# Side-chain swaps in an antibody Fv against RaiA

The binder covered a largely helical face of RaiA, a ribosome-associated translation inhibitor from Pseudomonadota. On this surface, two phenylalanines lay among lysines, arginines and acidic side chains. All structures and binding outcomes here came from prediction rather than measurement.

Target sequence: METPLQISFRNMDPSEAVEANVREKASKLERFFDRITSCRVVIEAPHRHHHKGKLYNVRIDLTVPGKELVVTHSGPGNHAHEDVYVAIRDAFGAAARQLEDHARKIREA

Starting Fv: VH: QVQLVESGGGVVQPGRSLRLSCAASGFTFSDYGMHWVRQAPGKGLEWVAIIRYNGSGKYYADSVKGRFTISRDNSKNTLHLQMNSLRAEDTAIYYCARVNGSGDGRGYDDGMDVWGQGTTVTVSS VL: QSVLTQPPSVSEAPRQRVTISCSGSSSNIGLFNVNWYQQFPGKAPKLLIYYNNERPSGVSDRFSGSKSGTSASLAISGLQSEDEAYYYCAALDLDLAEEVFGGGTKLTVL

Modelled complex:
Amino acid sequence: METPLQISFRNMDPSEAVEANVREKASKLERFFDRITSCRVVIEAPHRHHHKGKLYNVRIDLTVPGKELVVTHSGPGNHAHEDVYVAIRDAFGAAARQLEDHARKIREA
Amino acid sequence: QVQLVESGGGVVQPGRSLRLSCAASGFTFSDYGMHWVRQAPGKGLEWVAIIRYNGSGKYYADSVKGRFTISRDNSKNTLHLQMNSLRAEDTAIYYCARVNGSGDGRGYDDGMDVWGQGTTVTVSS
Amino acid sequence: QSVLTQPPSVSEAPRQRVTISCSGSSSNIGLFNVNWYQQFPGKAPKLLIYYNNERPSGVSDRFSGSKSGTSASLAISGLQSEDEAYYYCAALDLDLAEEVFGGGTKLTVL
């Protein structure tokens, strides 16, 4: 990915597999939207043991000319590997929708 | 007057290489992203590759990744496709096509508004 | 095996209306704009509809597009013999990171 990408992990150990997945998703997103100037991704595991199931939270902060887009998404909490990758996929899908809406708004202006 | 003209097609054996060119005229070439799209005989359209307006981003279909390289020379208004390790399934008409729309903030999802007439690549023994 | 599914052929009488469907998924049509291309035999494709329902300059208002959920539709009214062609839908696909096309629909004007 040519655009600066920062990946952070909260309440979990860093994972090379998860980081590689995030880098792949961000690279695919950059392919469709050529004006992304920065991308920050924060992946957070559920805190402590009091949750009903394990829900990962994925936050994506995107900077485009004139705007910062923020996406937050929690994945289903059934399976640690599957849940975190589902959460990442869904967060990047939401990011793609926000970028498309932004591009459409500029076009209509 | 806006025009794209492909060249460099031919008949080659499997495993060989071929380089396609696309000459652009009638518009500011360096403002537009460019695609290669192919069509096998009697089949539908298949996207091959895209290159950004300034050459910084290059992206490929999985079927050609690692074998094909897209490039551009904005000073000569030309787009290229280097095709290595050719296979029989690469047999197709290859079109170059212009990204619909130029400028900032656009997503690359408004299609391809100018197409060349294509150049034929046949890979056979 | 096309990622987007179109009927292989449709036909209708002159001056009538025909609709060509395009079915996709949440990773393509559900996220991105649908574009339509017209291709005559032996010719290059031509952009017919972009951004779901926008017409390029020079395309007749007899052509219209629509999108709902993960499906799209091309409508052609006042059918003419010169509308006989192949029609392809296309969109980006996030999961594949590719442009994806339908298999194409052959329109025959009876």
């Amino acid at each position: 990915m040519e655009t600066p990408l920062q990946i952070s992990f909260r309440n979990m150990d860093p994972s090379e597999a998860v980081e590689a997945n995030v880098r792949e998703k961000a690279s695919k997103l950059e392919r469709f939207f050529d004006r992304i100037t920065s991308c920050r991704v924060v992946i957070e595991a559920p805190h402590r043991h009091h949750h009903k199931g394990k829900l990962y939270n994925v936050r994506i902060d995107l900077t485009v000319p004139g705007k910062e887009l923020v996406v937050t998404h929690s994945g289903p909490g059934n399976h640690a590997h599957e849940d975190v990758y589902v959460a990442i996929r869904d967060a990047f899908g939401a990011a793609a929708r926000q970028l498309e809406d932004h591009a459409r708004k500029i076009r209509e202006a | 007057q806006v025009q794209l003209v492909e060249s460099g097609g031919g008949v080659v054996q499997p495993g060989r290489s071929l380089r396609l060119s696309c000459a652009a005229s009638g518009f500011t070439f360096s403002d537009y992203g460019m695609h290669w799209v192919r069509q096998a005989p009697g089949k539908g359209l298949e996207w091959v590759a895209i290159i950004r307006y300034n050459g910084s981003g290059k992206y490929y279909a999985d079927s050609v990744k690692g074998r094909f390289t897209i490039s551009r020379d904005n000073s000569k208004n030309t787009l290229h496709l280097q095709m290595n390790s050719l296979r029989a399934e690469d047999t197709a008409i290859y079109y170059c096509a212009r990204v619909n729309g130029s400028g900032d903030g656009r997503g690359y999802d408004d299609g391809m508004d100018v197409w060349g007439q294509g150049t034929t690549v046949t890979v056979s023994s | 095996q096309s990622v987007l599914t179109q009927p292989p052929s449709v036909s209708e009488a002159p001056r009538q209306r025909v609709t060509i469907s395009c079915s996709g998924s949440s990773s393509n049509i559900g996220l991105f704009n649908v574009n339509w291309y017209q291709q005559f035999p032996g010719k290059a494709p031509k952009l017919l509809i972009y951004y779901n329902n926008e017409r390029p300059s020079g395309v007749s208002d007899r052509f219209s597009g629509s999108k709902s959920g993960t499906s799209a539709s091309l409508a052609i009214s006042g059918l003419q013999s010169e509308d006989e062609a192949y029609y392809y839908c296309a969109a980006l696909d996030l999961d594949l990171a590719e442009e994806v096309f339908g298999g194409g629909t052959k329109l025959t004007v009876l």

Residues were numbered sequentially along each chain, not by an antibody scheme. A script chose the swaps and applied them to the working design, the best one up to that point.

## 1. Light-chain Leu92Lys

Leu92, in CDR-L3, rested against target Phe32. Following Leu92Lys, the binder was predicted to bind much more tightly, and this variant became the working design.

Lysine kept the Phe32 contact, probably through its long hydrocarbon stem. Heavy-chain Tyr108 gained contact with target Phe33 and Ala103, heavy-chain Arg52 formed a salt bridge with target Asp34, and heavy-chain Asp109 no longer sat near the like-charged target Glu100. Although a salt bridge to target Arg35 was lost, the heavy chain seemed better seated overall.

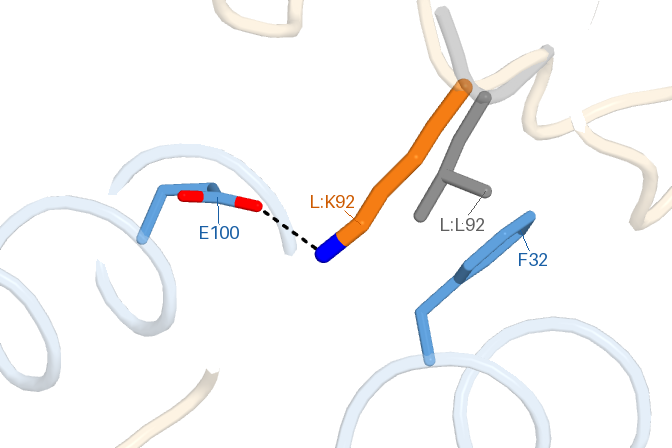
Light-chain Leu92Lys beside target Phe32 and Glu100, with the old side chain gray, the new one orange and target residues blue. Only one of the repeated predictions is pictured each time, with dashes for its possible hydrogen bonds; only those that persist from model to model count as bonds in the text.

## 2. Light-chain Asp93Ile

Asp93, in CDR-L3, only grazed target Phe32. For Asp93Ile, predicted affinity was far lower than the working design's, and the swap was dropped.

No reliable bound arrangement emerged, so contacts could not explain the loss. The aspartate may have helped shape the loop.

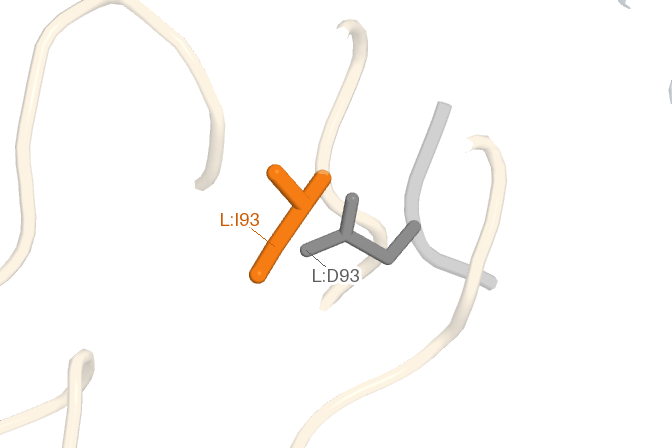
Light-chain Asp93Ile, with no target residue close enough to be drawn.

## 3. Heavy-chain Arg106Ser and light-chain Asn33Ser

Arg106, in CDR-H3, touched target Ile106, while Asn33, in CDR-L1, hydrogen-bonded to target Glu100. This double variant's modelled binding was stronger than the working design's, and both swaps were carried forward.

Heavy-chain Ser106 lay against target Ala103 and Ile106, and light-chain Ser33 bonded to Glu100 through both backbone and side chain. Heavy-chain Tyr108 also bonded to Glu100, and heavy-chain Asp110 paired with target Arg107, which light-chain Tyr51 released. Smaller side chains may have allowed a closer approach, but neither swap could be credited alone.

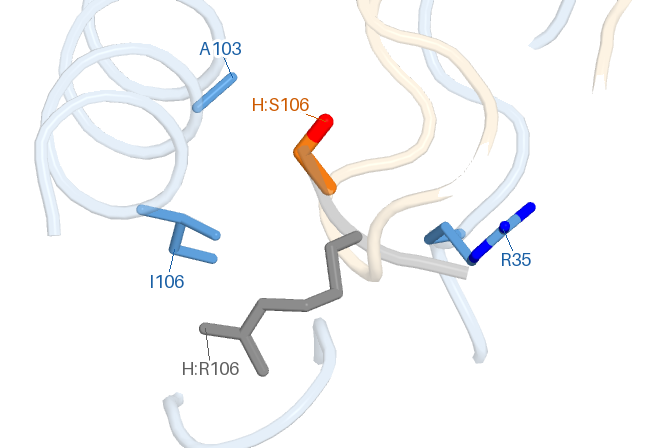
Heavy-chain Arg106Ser with target Arg35, Ala103 and Ile106.

## 4. Light-chain Leu94Asp

Leu94, in CDR-L3, nestled among target Lys28, Leu29 and Phe32. With Leu94Asp, the binder was expected to bind far less tightly, so leucine stayed.

The binder shifted, placing the aspartate in a salt bridge with target Arg89 but also near target Asp90. Heavy-chain contacts with target Arg31 and Phe33 were lost. A short, charged side chain probably could not replace leucine's nonpolar bulk.

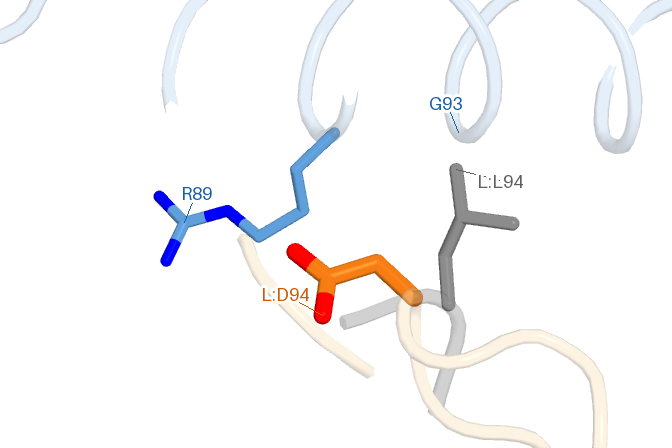
Light-chain Leu94Asp with target Arg89 and Gly93, the old binder laid onto the new pose.

## 5. Light-chain Phe32Thr

The binder's Phe32, in CDR-L1, lay against target Phe32, Phe33 and Ala96. Computed affinity for Phe32Thr fell far below that of the working design, which was retained.

Threonine merely brushed target Glu100, and the salt bridge from heavy-chain Arg52 to target Asp34 disappeared. Removing the ring likely broke up an aromatic cluster shared between the proteins.

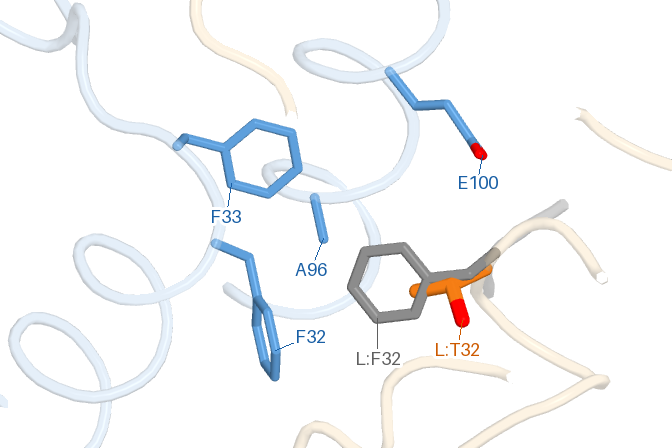
Light-chain Phe32Thr with target Phe32, Phe33, Ala96 and Glu100.

## 6. Light-chain Phe32Thr and Asp95Arg

Light-chain Phe32 covered target Phe32, Phe33 and Ala96, while Asp95, in CDR-L3, made a backbone hydrogen bond to target Lys28. This pair's predicted binding was much weaker than the working design's, and neither swap was kept.

The variant had no dependable docked position. Since Phe32Thr had been costly alone, the arginine's share was unknown.

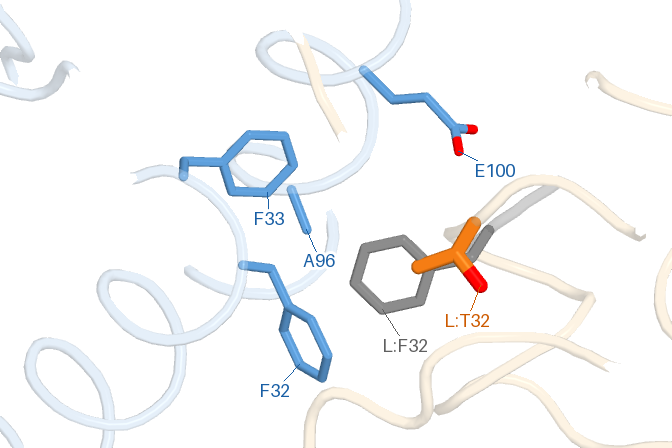
Light-chain Phe32Thr with target Phe32, Phe33, Ala96 and Glu100, the variant laid onto the earlier design's pose.

## 7. Light-chain Leu94Val

Leu94 spanned target Lys28, Leu29 and Phe32. Following Leu94Val, the binder was modelled as binding far less tightly, and the swap was discarded.

Valine hardly reached Lys28 and Phe32 and missed Leu29, while heavy-chain Gly105 gained a backbone hydrogen bond to target Arg35. Taken with Leu94Asp, this suggested that the site needed length as well as nonpolar character.

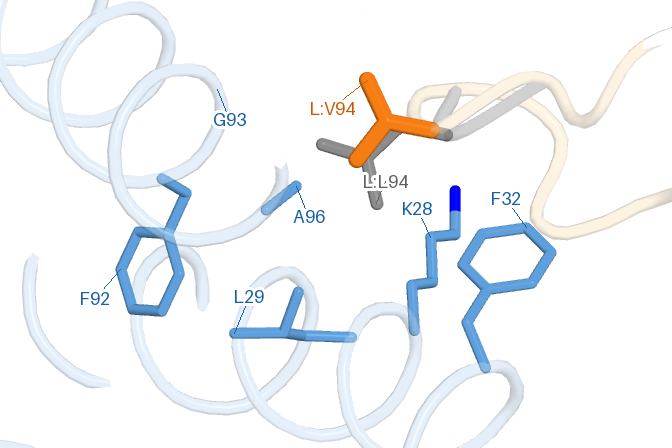
Light-chain Leu94Val with target Lys28, Leu29, Phe32, Phe92, Gly93 and Ala96.

## 8. Light-chain Asp95Lys

Asp95 was linked to target Lys28 by a backbone hydrogen bond. For Asp95Lys, expected affinity was far lower than the working design's, so aspartate remained.

The hydrogen bond survived, leaving the loss unexplained by contacts. A positive charge near target Lys25 and Lys28 was plausibly repelled, which could also have applied to the earlier arginine.

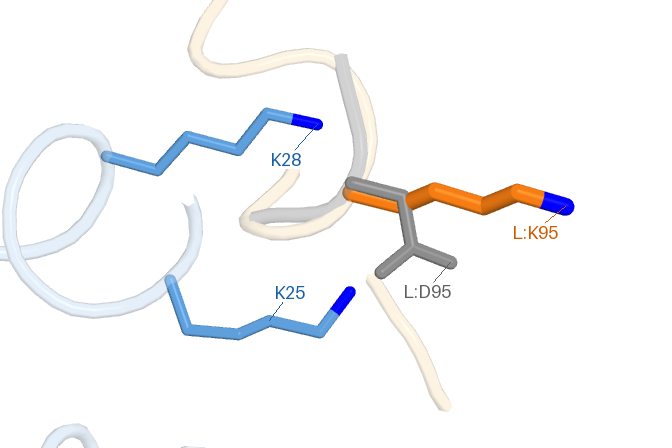
Light-chain Asp95Lys with target Lys25 and Lys28.

## 9. Light-chain Ala97Ser

Ala97, in CDR-L3, sat against target Lys28. This variant's computed binding was much weaker than the working design's, and it was set aside.

Serine traded that contact for a backbone hydrogen bond to target Arg31. Heavy-chain Tyr108 lost its contact with target Phe33 and its bond to Glu100, and light-chain Gly30 lost its bond to target Arg97. Even an added hydroxyl appeared enough to displace the binder.

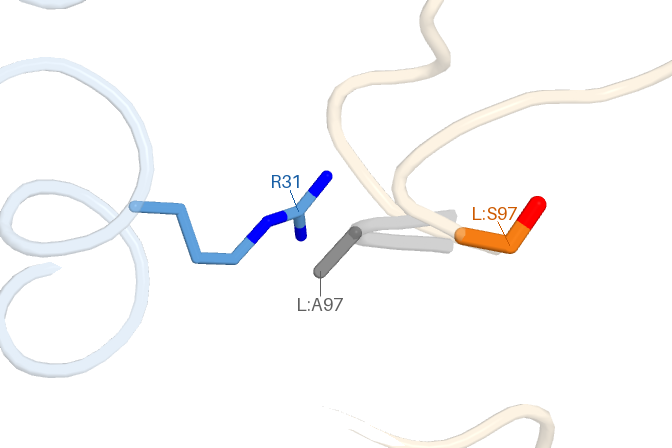
Light-chain Ala97Ser with target Arg31, the old binder laid onto the new pose.

## 10. Heavy-chain Tyr53Phe

Tyr53, in CDR-H2, leaned on target Arg35. After Tyr53Phe, the binder was predicted to bind about as tightly as the working design, which stayed unchanged.

Phenylalanine made no consistent target contact, suggesting that neither the hydroxyl nor the contact with Arg35 contributed much.

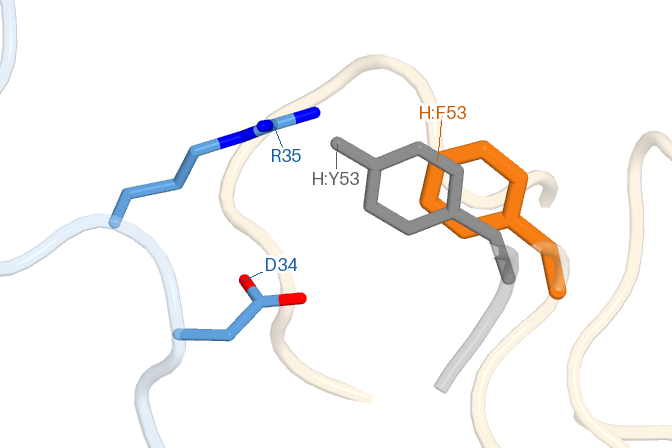
Heavy-chain Tyr53Phe with target Asp34 and Arg35.

## 11. Light-chain Lys92Leu

Lys92 lay against target Phe32, and this swap restored the starting residue. Modelled affinity for Lys92Leu was lower than the working design's, so lysine was kept.

Leucine still touched Phe32, but heavy-chain Tyr108 moved from target Phe33 and Glu100 toward Phe32, and heavy-chain Asp104 regained its salt bridge to target Arg35. As in the first variant, position 92 seemed to act through the placement of CDR-H3.

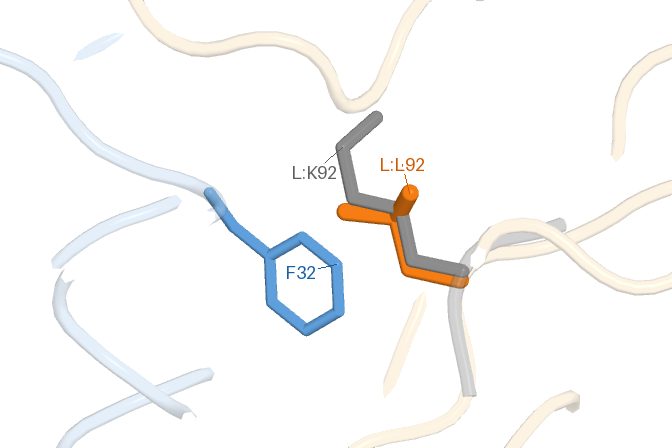
Light-chain Lys92Leu with target Phe32.

## 12. Light-chain Ala97Val

Ala97 set its methyl group against target Lys28. The Ala97Val variant's predicted binding was far weaker than the working design's, and alanine stayed.

Valine touched target Lys28, Arg31 and Phe32, so broader contact did not explain the result. Serine and valine are both larger than alanine, and crowding could account for both losses.

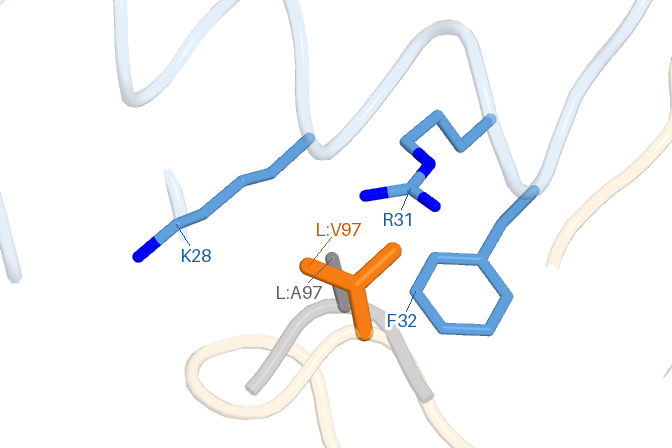
Light-chain Ala97Val with target Lys28, Arg31 and Phe32.

## 13. Light-chain Leu31Ile

Leu31, in CDR-L1, touched target Gly93 and Arg97. Following Leu31Ile, the binder was expected to bind more tightly, and the swap joined the working design.

Isoleucine kept Gly93 and exchanged Arg97 for Ala96. Its earlier branch point may have better fitted the shallow patch formed by these small helix residues.

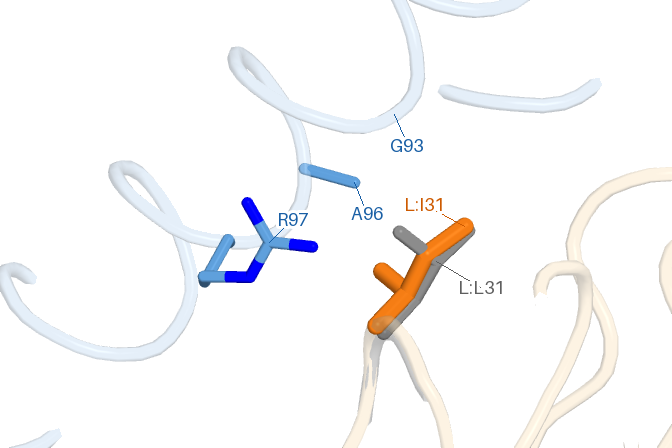
Light-chain Leu31Ile with target Gly93, Ala96 and Arg97.

## 14. Heavy-chain Asp109Tyr

Asp109, in CDR-H3, formed a salt bridge with target Arg31. For Asp109Tyr, computed affinity was lower than the working design's, and the swap was dropped.

Tyrosine only skimmed target Phe32 and Arg107. Heavy-chain Trp47 and Ile50 lost contact with Arg31, and heavy-chain Asp110 came near the like-charged target Glu100. The salt bridge had probably held Arg31 against the heavy chain.

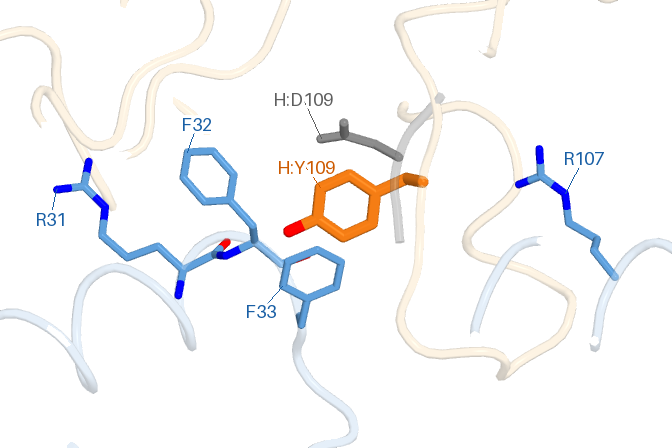
Heavy-chain Asp109Tyr with target Arg31, Phe32, Phe33 and Arg107.

## The final design

The best design was variant 13, carrying light-chain Leu31Ile, Asn33Ser and Leu92Lys with heavy-chain Arg106Ser. It had a confidently modelled interface and was predicted to bind far more tightly than the starting Fv.

Final Fv: VH: QVQLVESGGGVVQPGRSLRLSCAASGFTFSDYGMHWVRQAPGKGLEWVAIIRYNGSGKYYADSVKGRFTISRDNSKNTLHLQMNSLRAEDTAIYYCARVNGSGDGSGYDDGMDVWGQGTTVTVSS VL: QSVLTQPPSVSEAPRQRVTISCSGSSSNIGIFSVNWYQQFPGKAPKLLIYYNNERPSGVSDRFSGSKSGTSASLAISGLQSEDEAYYYCAAKDLDLAEEVFGGGTKLTVL

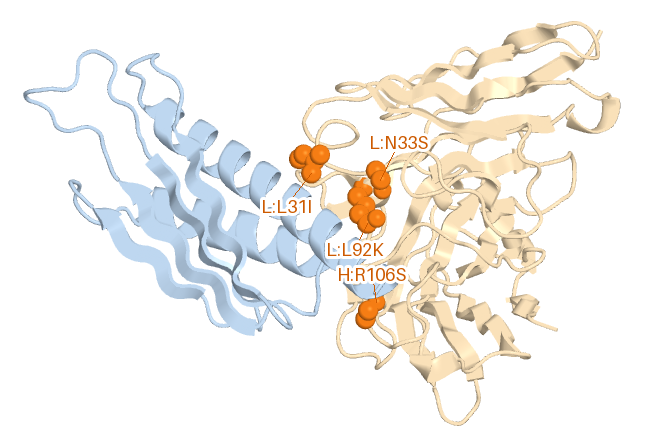
The whole final complex, with the target pale blue, the binder pale orange and side chains that differ from the start as orange spheres.

## What this target wants from a binder

The predictions favored close nonpolar cover around target Phe32 and Phe33. In the light chain, that meant an aromatic ring at 32, leucine's reach at 94 and isoleucine at 31 against target Gly93 and Ala96. Lysine was preferred to leucine at light-chain 92, apparently because it helped place heavy-chain Tyr108 against target Phe33 and Glu100.

Around this core, the models favored acidic partners for the target's basic residues: light-chain Asp95 for Lys25, heavy-chain Asp109 for Arg31 and, though never swapped, heavy-chain Asp110 for Arg104 and Arg107. Serines at light-chain 33 and heavy-chain 106 were favored as a pair, while heavy-chain 53 accepted either tyrosine or phenylalanine.

The predictions argued against shorter side chains at light-chain 32 or 94, a positive charge at 95, enlarging Ala97, or replacing Asp93 with isoleucine despite its slight contact with the target.